Researcher: The target is a bacterial DNA-binding protein of the MmcQ/YjbR family, and the binder is a 72-residue miniprotein.

Target sequence: MKAEEFRTLALSFRGAIESQHMGHPDFRVGGKIFATLGTKNDVAMVKLKPEQQSAFIEEWPDIFYPASGTWGQRGATMIRLSKADKSSARKALTTAWKNISSFGG

Starting binder: QRLSRRRYRRIWRDLAEFPDDFLRAQREDGAPVRMTPEFAEAFVRYFLAMEGGDPDVVRVAEDYLRYLRRRL

Modelled complex:
């Protein structure tokens, strides 16, 4: 899918806003990041829990892979936009959005 | 409350070391980018947004910002 399609899809979630960090687009709800978009428009990232990350990679190994470093170990998951479709991306974004929007005590 | 010395030190290390790897990935030639006070503050805000409002991370990040402002 195209980066513009990913951006539109991320912004379709309730309370989602586009922001940026150090020049890189990100998508937030309640001030917390649930997804980001790479500057070259070839990758995106979604914030998943580790068990969710494993499930997405197992089902779509050509689309999803762990982010590098500590955040990848904590569930941050990269998306190969060239391999992703709206269905797989929506499932990942829904999961990430639900993780943040259910952040209540 | 739940913040042990080990967890405090781990969060501090993440704040101090992760920006170098992040900056390297941003540069097209791979050269290290000099850490400025402005970049350090922007990175801390990004880190807080990524960590989802964890109060332990907030506390350590505030300490780290005070440290940076006094040294930079």
């Amino acid at each position: 899918m195209k980066a513009e399609e990913f951006r539109t899809l991320a912004l379709s979630f309730r309370g989602a806003i586009e922001s940026q960090h150090m020049g890189h687009p990100d998508f937030r709800v309640g001030g917390k990041i649930f997804a980001t978009l790479g500057t070259k428009n070839d990758v995106a990232m979604v914030k998943l829990k580790p068990e969710q990350q494993s499930a997405f990679i197992e089902e779509w190994p050509d689309i999803f892979y762990p982010a590098s470093g500590t955040w990848g170990q904590r569930g941050a998951t990269m998306i190969r936009l060239s391999k992703a479709d709206k269905s797989s991306a929506r499932k990942a974004l829904t999961t990430a959005w639900k993780n943040i929007s259910s952040f209540g005590g | 409350q739940r913040l042990s010395r080990r967890r405090y030190r781990r969060i501090w290390r993440d704040l101090a070391e992760f920006p170098d790897d992040f900056l390297r990935a941003q540069r097209e030639d791979g050269a290290p980018v000099r850490m400025t006070p402005e970049f350090a503050e922007a990175f801390v805000r990004y880190f807080l947004a990524m960590e989802g409002g964890d109060p332990d991370v907030v506390r350590v990040a505030e300490d780290y910002l005070r440290y940076l402002r006094r040294r930079l």

What does the site look like?

Modeller: Structures and outcomes here are all computed, with no experimental confirmation. The target offers His21, Met22, Ile33 and Trp71 as packing surfaces, alongside positively charged Lys47 and Arg74. The binder's second helix lays Tyr46 and Met50 across this patch, while its Asp14 and Glu51 form salt bridges with Arg74. This design is our first reference, the best so far, against which each step is judged.

Researcher: What do the binder mutations Phe22→Met, Ala31→Glu and Tyr46→Phe do to affinity?

Modeller: Nothing meaningful; predicted affinity holds steady, and the reference stays. Phe46 covers the same target residues as tyrosine, suggesting the hydroxyl is dispensable. The binder's new methionine shifts from the target's Met22 to its Trp71, and Glu31 finds no lasting partner.

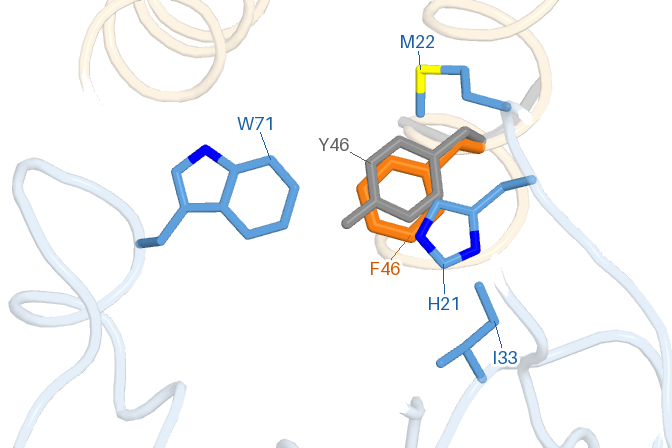
Tyr46→Phe beside target His21, Met22, Ile33 and Trp71, with the old side chain gray, the new orange and the target's residues blue. The close-ups each come from a single predicted structure, whose polar contacts are dashed; some don't hold up in repeat predictions, and the text doesn't count them.

Researcher: Rate Asp14→Glu, Gln26→Leu and Tyr46→Val as positive, negative or null for affinity.

Modeller: Negative, the prediction says, and no reliable binding arrangement emerges. Valine may be too small to span the patch the ring covered, and leucine cannot hydrogen-bond to target His24 as Gln26 did.

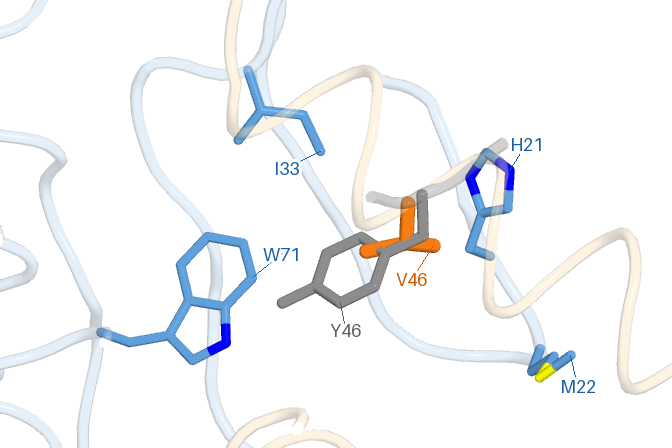
Tyr46→Val with target His21, Met22, Ile33 and Trp71.

Researcher: Your best estimate: do Pro19→Leu, Tyr46→Phe and Glu62→Arg strengthen, weaken or preserve binding?

Modeller: Strengthen it, by this estimate, giving a new reference. Phe46 keeps the target's His21, Ile33 and Trp71, though not Met22. Neither Leu19 nor Arg62 steadily touches the target, but the binder's Phe18 gains target Thr70 and Arg74, and its Asp21 reaches Gly69. Removing a proline may help the first helix settle, though that is inference.

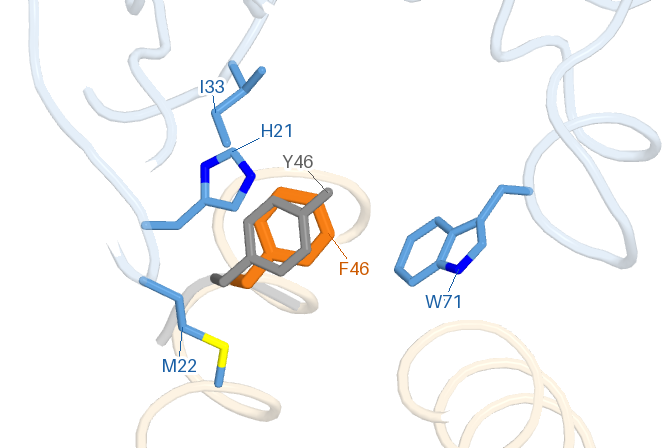
Tyr46→Phe against target His21, Met22, Ile33 and Trp71.

Researcher: Consider Phe18→Ser, Gln26→Leu and Ala49→Glu. Do they raise, lower or preserve binding?

Modeller: They lower predicted binding. Ser18 swaps packing for hydrogen bonds to target Thr70 and Arg74, and Leu26 meets His24. Glu49 gains a salt bridge to target Arg28 but loses alanine's backbone hydrogen bond with Ile33, while binder Asp21 lets go of Gly69 and Thr70. Those losses may outweigh the gains.

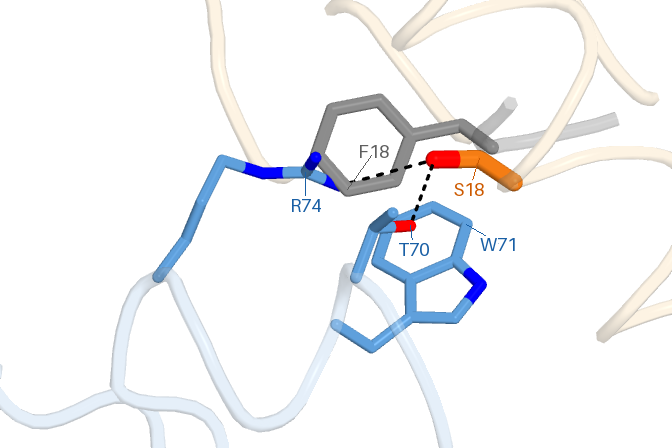
Phe18→Ser near target Thr70, Trp71 and Arg74.

Researcher: What do Phe47→Met, Leu48→Phe and Gly52→Pro do?

Modeller: They reduce computed affinity. Met47 sits more fully against target Trp71, and Phe48 makes a backbone hydrogen bond to Lys32, but Pro52 loses the one glycine made there. Proline lacks an amide hydrogen and restricts the backbone, which may suit this loop poorly.

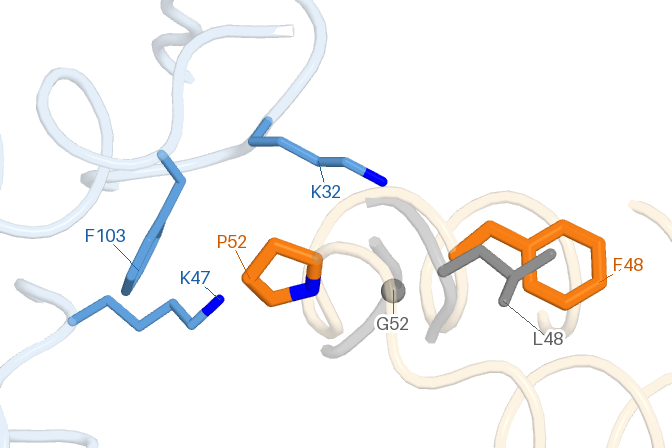
Gly52→Pro and Leu48→Phe with target Lys32, Lys47 and Phe103.

Researcher: How would you rate Phe18→Tyr, Glu51→Asn and Gly52→Lys?

Modeller: Strongly negative, most likely; the model cannot place the binder with confidence. Asn51 lacks the charge that paired with target Arg74, and Lys52 puts a positive charge where glycine met target Lys32. Either could contribute.

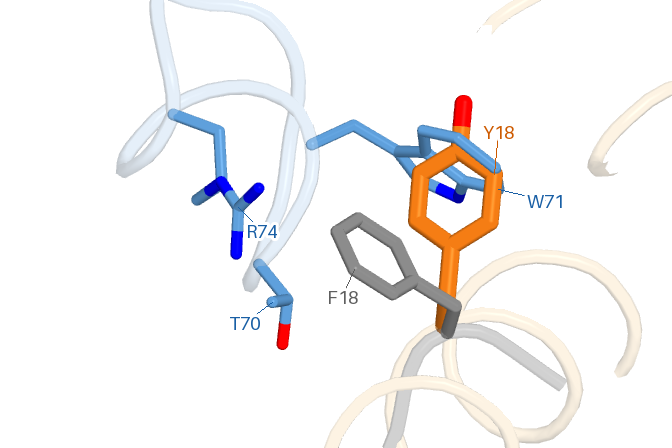
Phe18→Tyr overlaid on the earlier design's pose, with target Thr70, Trp71 and Arg74.

Researcher: What is your estimate for Asp14→Leu, Phe18→Ser and Phe43→Trp?

Modeller: Stronger binding is predicted, and this becomes the reference. Leu14 replaces a salt bridge with packing against target Arg74, whose long side chain is partly hydrocarbon. Ser18 retains only Trp71, Trp43 rests on target Met22, and binder Glu51 regains a hydrogen bond to Trp71. Ser18 also appeared in a losing step, so its companions seem to matter.

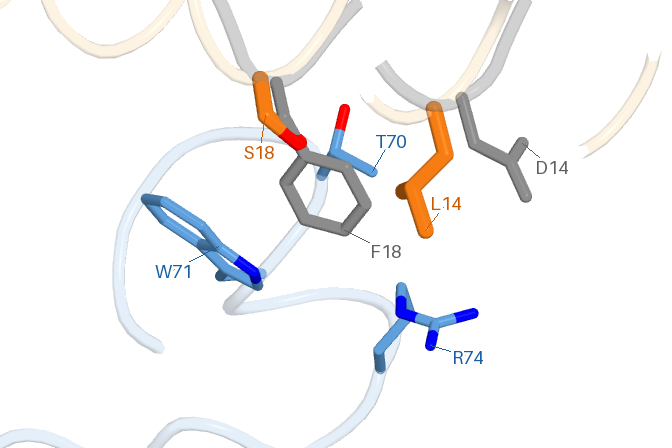
Phe18→Ser and Asp14→Leu beside target Thr70, Trp71 and Arg74.

Researcher: Consider Ala31→Glu, Trp43→Phe and Phe47→Tyr. Does binding rise, fall or hold?

Modeller: It rises in the model, so all three carry into the reference. Glu31 hydrogen-bonds to target Thr39, which alanine never engaged, and binder Asp29 gains a backbone hydrogen bond to Lys40. Phe43 moves from target Met22 to Trp71, where Tyr47 keeps the old ring's contact and Ser18 adds a backbone hydrogen bond. Enclosing Trp71 and widening the interface could both help.

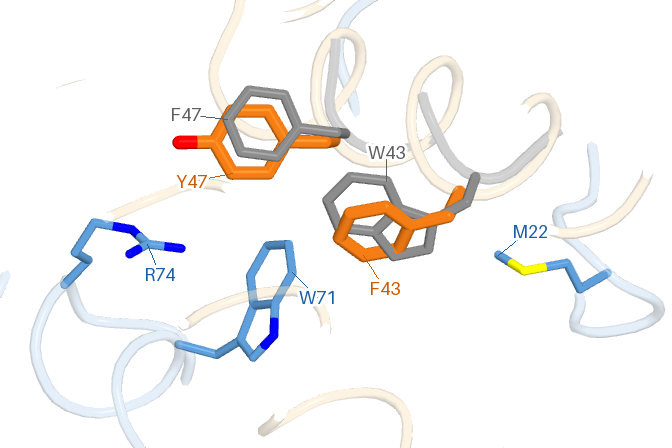
Trp43→Phe and Phe47→Tyr with target Met22, Trp71 and Arg74.

Researcher: What do Gly30→Arg, Phe46→Trp and Glu51→Asp do to affinity?

Modeller: They cut predicted affinity sharply. The bulkier Trp46 hydrogen-bonds to target His21 but loses Ile33. Asp51, a carbon shorter than glutamate, no longer bridges to target Arg74, and Arg30 has no steady partner. Binder Leu14 also leaves Arg74, suggesting the fit is disturbed more widely.

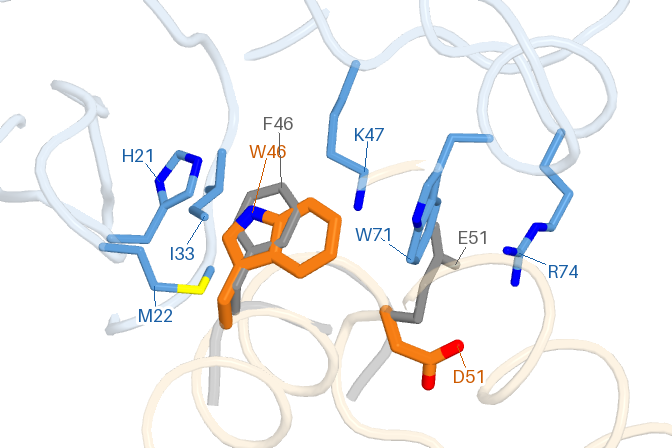
Phe46→Trp and Glu51→Asp among target His21, Met22, Ile33, Lys47, Trp71 and Arg74.

Researcher: Rate Ser18→Tyr, Met50→Val and Gly53→Gln.

Modeller: Negative, by the prediction. Tyr18 adds contact with target Thr70 and Arg74, and Gln53 leans on Lys32, but binder Leu14 and Glu51 both lose Arg74. Short, branched Val50 also gives up methionine's reach to target Met45 and its backbone hydrogen bond to Lys47, plausibly leaving that spot underfilled.

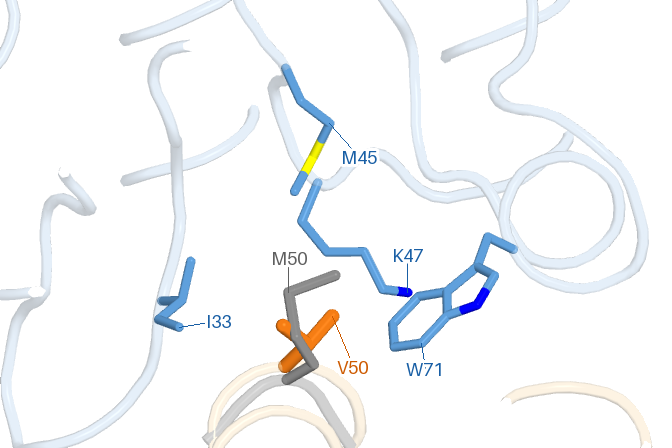
Met50→Val with target Ile33, Met45, Lys47 and Trp71.

Researcher: Would you expect Leu14→Arg, Ala49→Glu and Glu51→Tyr to strengthen, weaken or preserve binding?

Modeller: To weaken it greatly, by this estimate, with no dependable pose. Arg14 brings a like charge toward target Arg74 just as Tyr51 removes the opposite one. Glu49 also puts a larger, charged group where alanine fitted against target Ile33.

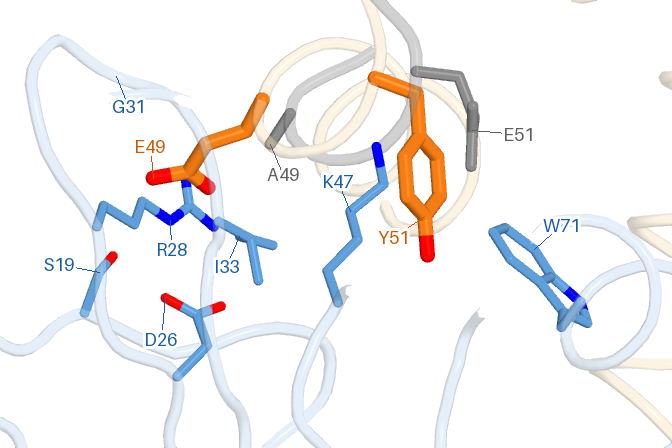
Ala49→Glu and Glu51→Tyr overlaid on the earlier design's pose, near target Arg28, Ile33, Lys47 and Trp71.

Researcher: Consider Leu14→Asp, Gln26→Leu and Met50→Phe. Which way does binding go?

Modeller: Far down, in the prediction. Asp14 restores the salt bridge to target Arg74 in place of leucine's packing, Leu26 meets His24, and Phe50 keeps all of methionine's partners. Binder Tyr47 loses Trp71, perhaps displaced by the rigid ring, but the contacts hardly explain so large a drop.

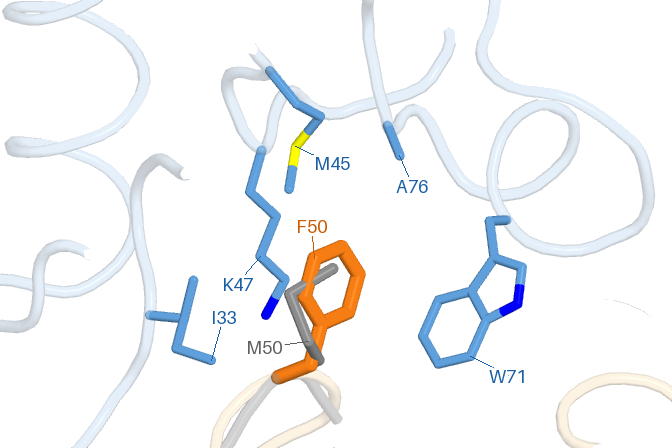
Met50→Phe with target Ile33, Met45, Lys47, Trp71 and Ala76.

Researcher: What do Leu14→Arg, Glu17→Phe and Phe43→Trp do?

Modeller: They lower modelled affinity. Arg14 still lies against target Arg74, but now with like charges close together, a plausible cost. Phe17 only grazes Thr70, as glutamate did. Trp43 returns from target Trp71 to Met22, and binder Ser18 loses Trp71 too.

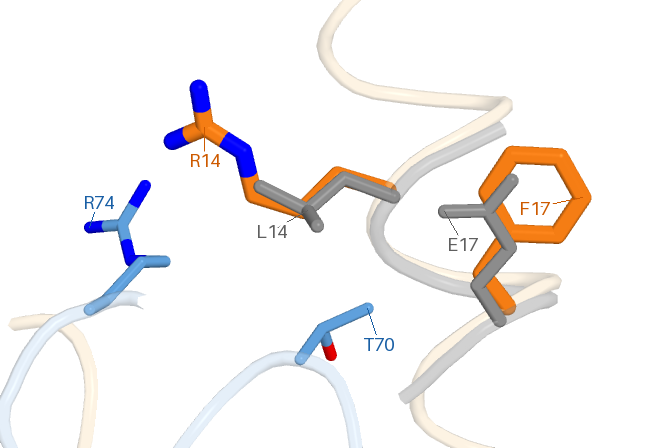
Leu14→Arg and Glu17→Phe near target Thr70 and Arg74.

Researcher: Rate Gln26→Leu, Tyr47→Arg and Met50→His.

Modeller: Very negative, most likely, and the predicted placement becomes unreliable. Arg47 replaces a ring on target Trp71 with a positive charge in an already positive area. His50 is polar, probably a poor substitute for methionine among target Ile33, Met45 and Trp71.

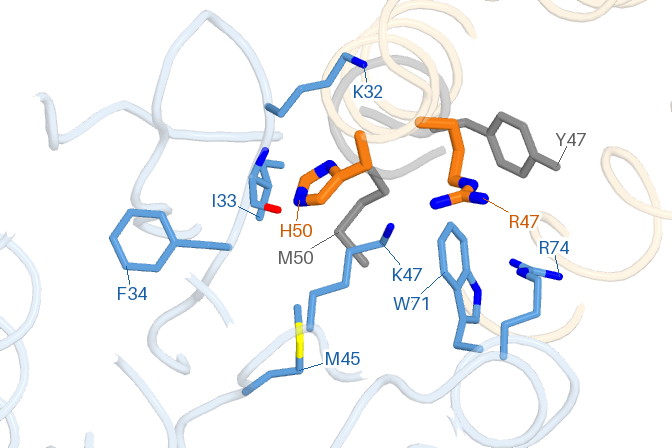
Met50→His and Tyr47→Arg overlaid on the earlier design's pose, with target Ile33, Met45, Lys47, Trp71 and Arg74.

Researcher: Your best estimate for Leu48→Gln, Ala49→Asp and Gly52→Lys?

Modeller: Much weaker binding, as computed. Asp49 pairs with target Arg28 but forfeits the backbone hydrogen bond with Ile33, and Lys52 loses glycine's bond to Lys32. Gln48, like leucine, makes no steady contact. Contacts along the binder's first helix slip as well, suggesting the salt bridge cannot replace a close backbone fit.

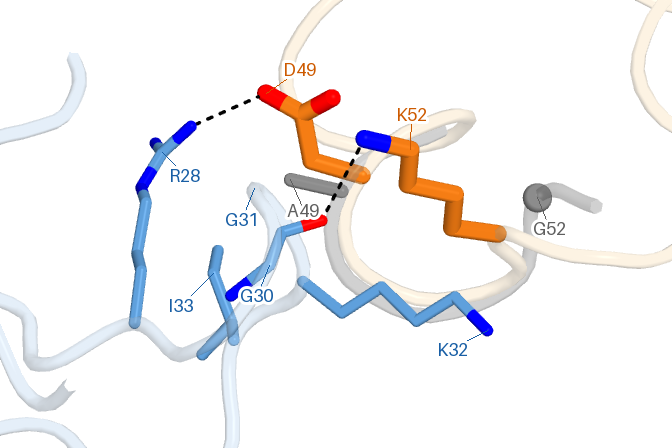
Ala49→Asp and Gly52→Lys beside target Arg28, Gly31, Lys32 and Ile33.

Researcher: Consider Glu17→Arg, Asp21→Met and Phe46→Ile. Do they raise, lower or preserve binding?

Modeller: They lower predicted binding severely, leaving no trustworthy pose. Methionine cannot reproduce Asp21's hydrogen bonds to the side chain and backbone of target Thr70. Ile46 removes the central ring, as valine did earlier, though neither was tried alone.

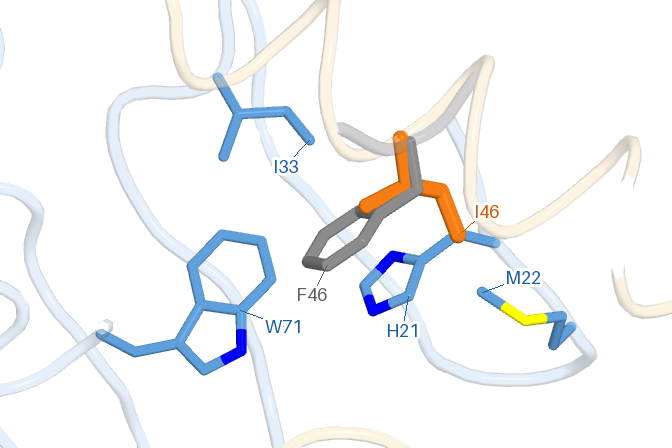
Phe46→Ile overlaid on the earlier design's pose, with target His21, Met22, Ile33 and Trp71.

Researcher: What do Asp21→Glu, Phe22→Lys and Phe43→Ala do to affinity?

Modeller: Predicted affinity falls steeply. Glu21 keeps the hydrogen bonds to target Thr70, and Lys22 still touches target Met22 while bonding to His21. But Ala43 no longer reaches Trp71, and binder Leu14 and Ser18 lose Arg74 and Trp71 respectively. Removing two rings may weaken both the interface and the binder's own core.

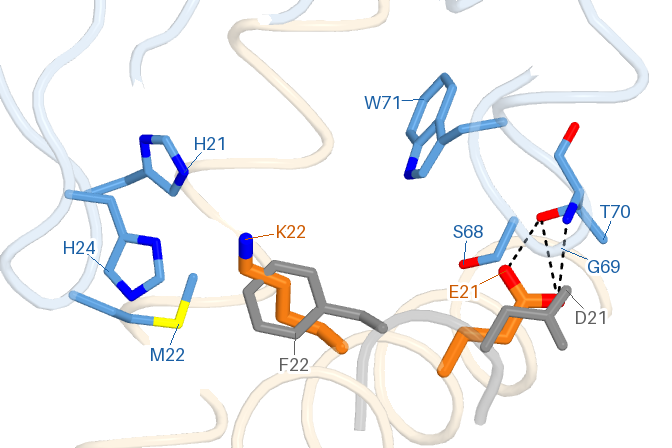
Asp21→Glu and Phe22→Lys with target His21, Met22, Gly69, Thr70 and Trp71.

Researcher: Which design comes out best?

Modeller: The reference from step eight, predicted to bind far better than the start, with a confidently modelled interface. It carries Asp14→Leu, Phe18→Ser, Pro19→Leu, Ala31→Glu, Tyr46→Phe, Phe47→Tyr and Glu62→Arg.

Final binder: QRLSRRRYRRIWRLLAESLDDFLRAQREDGEPVRMTPEFAEAFVRFYLAMEGGDPDVVRVARDYLRYLRRRL

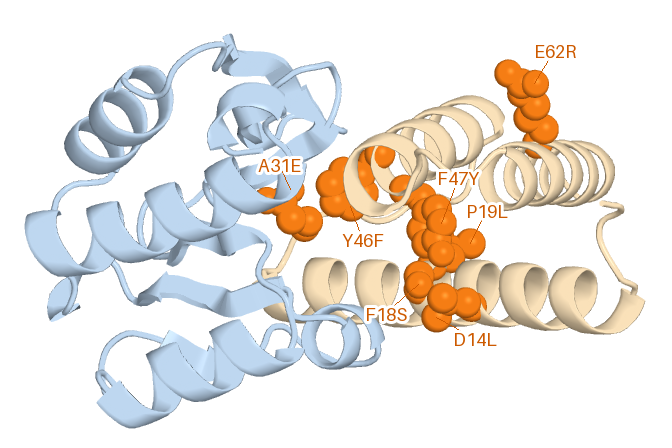
The final complex, with the target pale blue, the binder pale orange and side chains that differ from the start as orange spheres.

Researcher: So what does this target want from a binder?

Modeller: Mutations came in groups, so individual preferences are inferences. The predictions favor a hydrophobic centre: phenylalanine at binder position 46 across target His21, Met22, Ile33 and Trp71, flexible methionine at 50 reaching target Met45, and rings at 43 and 47 against Trp71. Binder Phe22, Phe39 and Ala42 cover target Met22.

Around that centre, they favor small Ala49 and Gly52, which bond through the backbone to target Ile33 and Lys32. Target Arg74 is best served by glutamate at 51 and leucine at 14. Binder Ser18 fits beside Trp71, while Asp21 and Glu31 hydrogen-bond to target Thr70 and Thr39.

They disfavor positive charge near target Arg74, branched aliphatic or oversized replacements at 46 and 50, and giving up backbone hydrogen bonds to gain a salt bridge at the edge.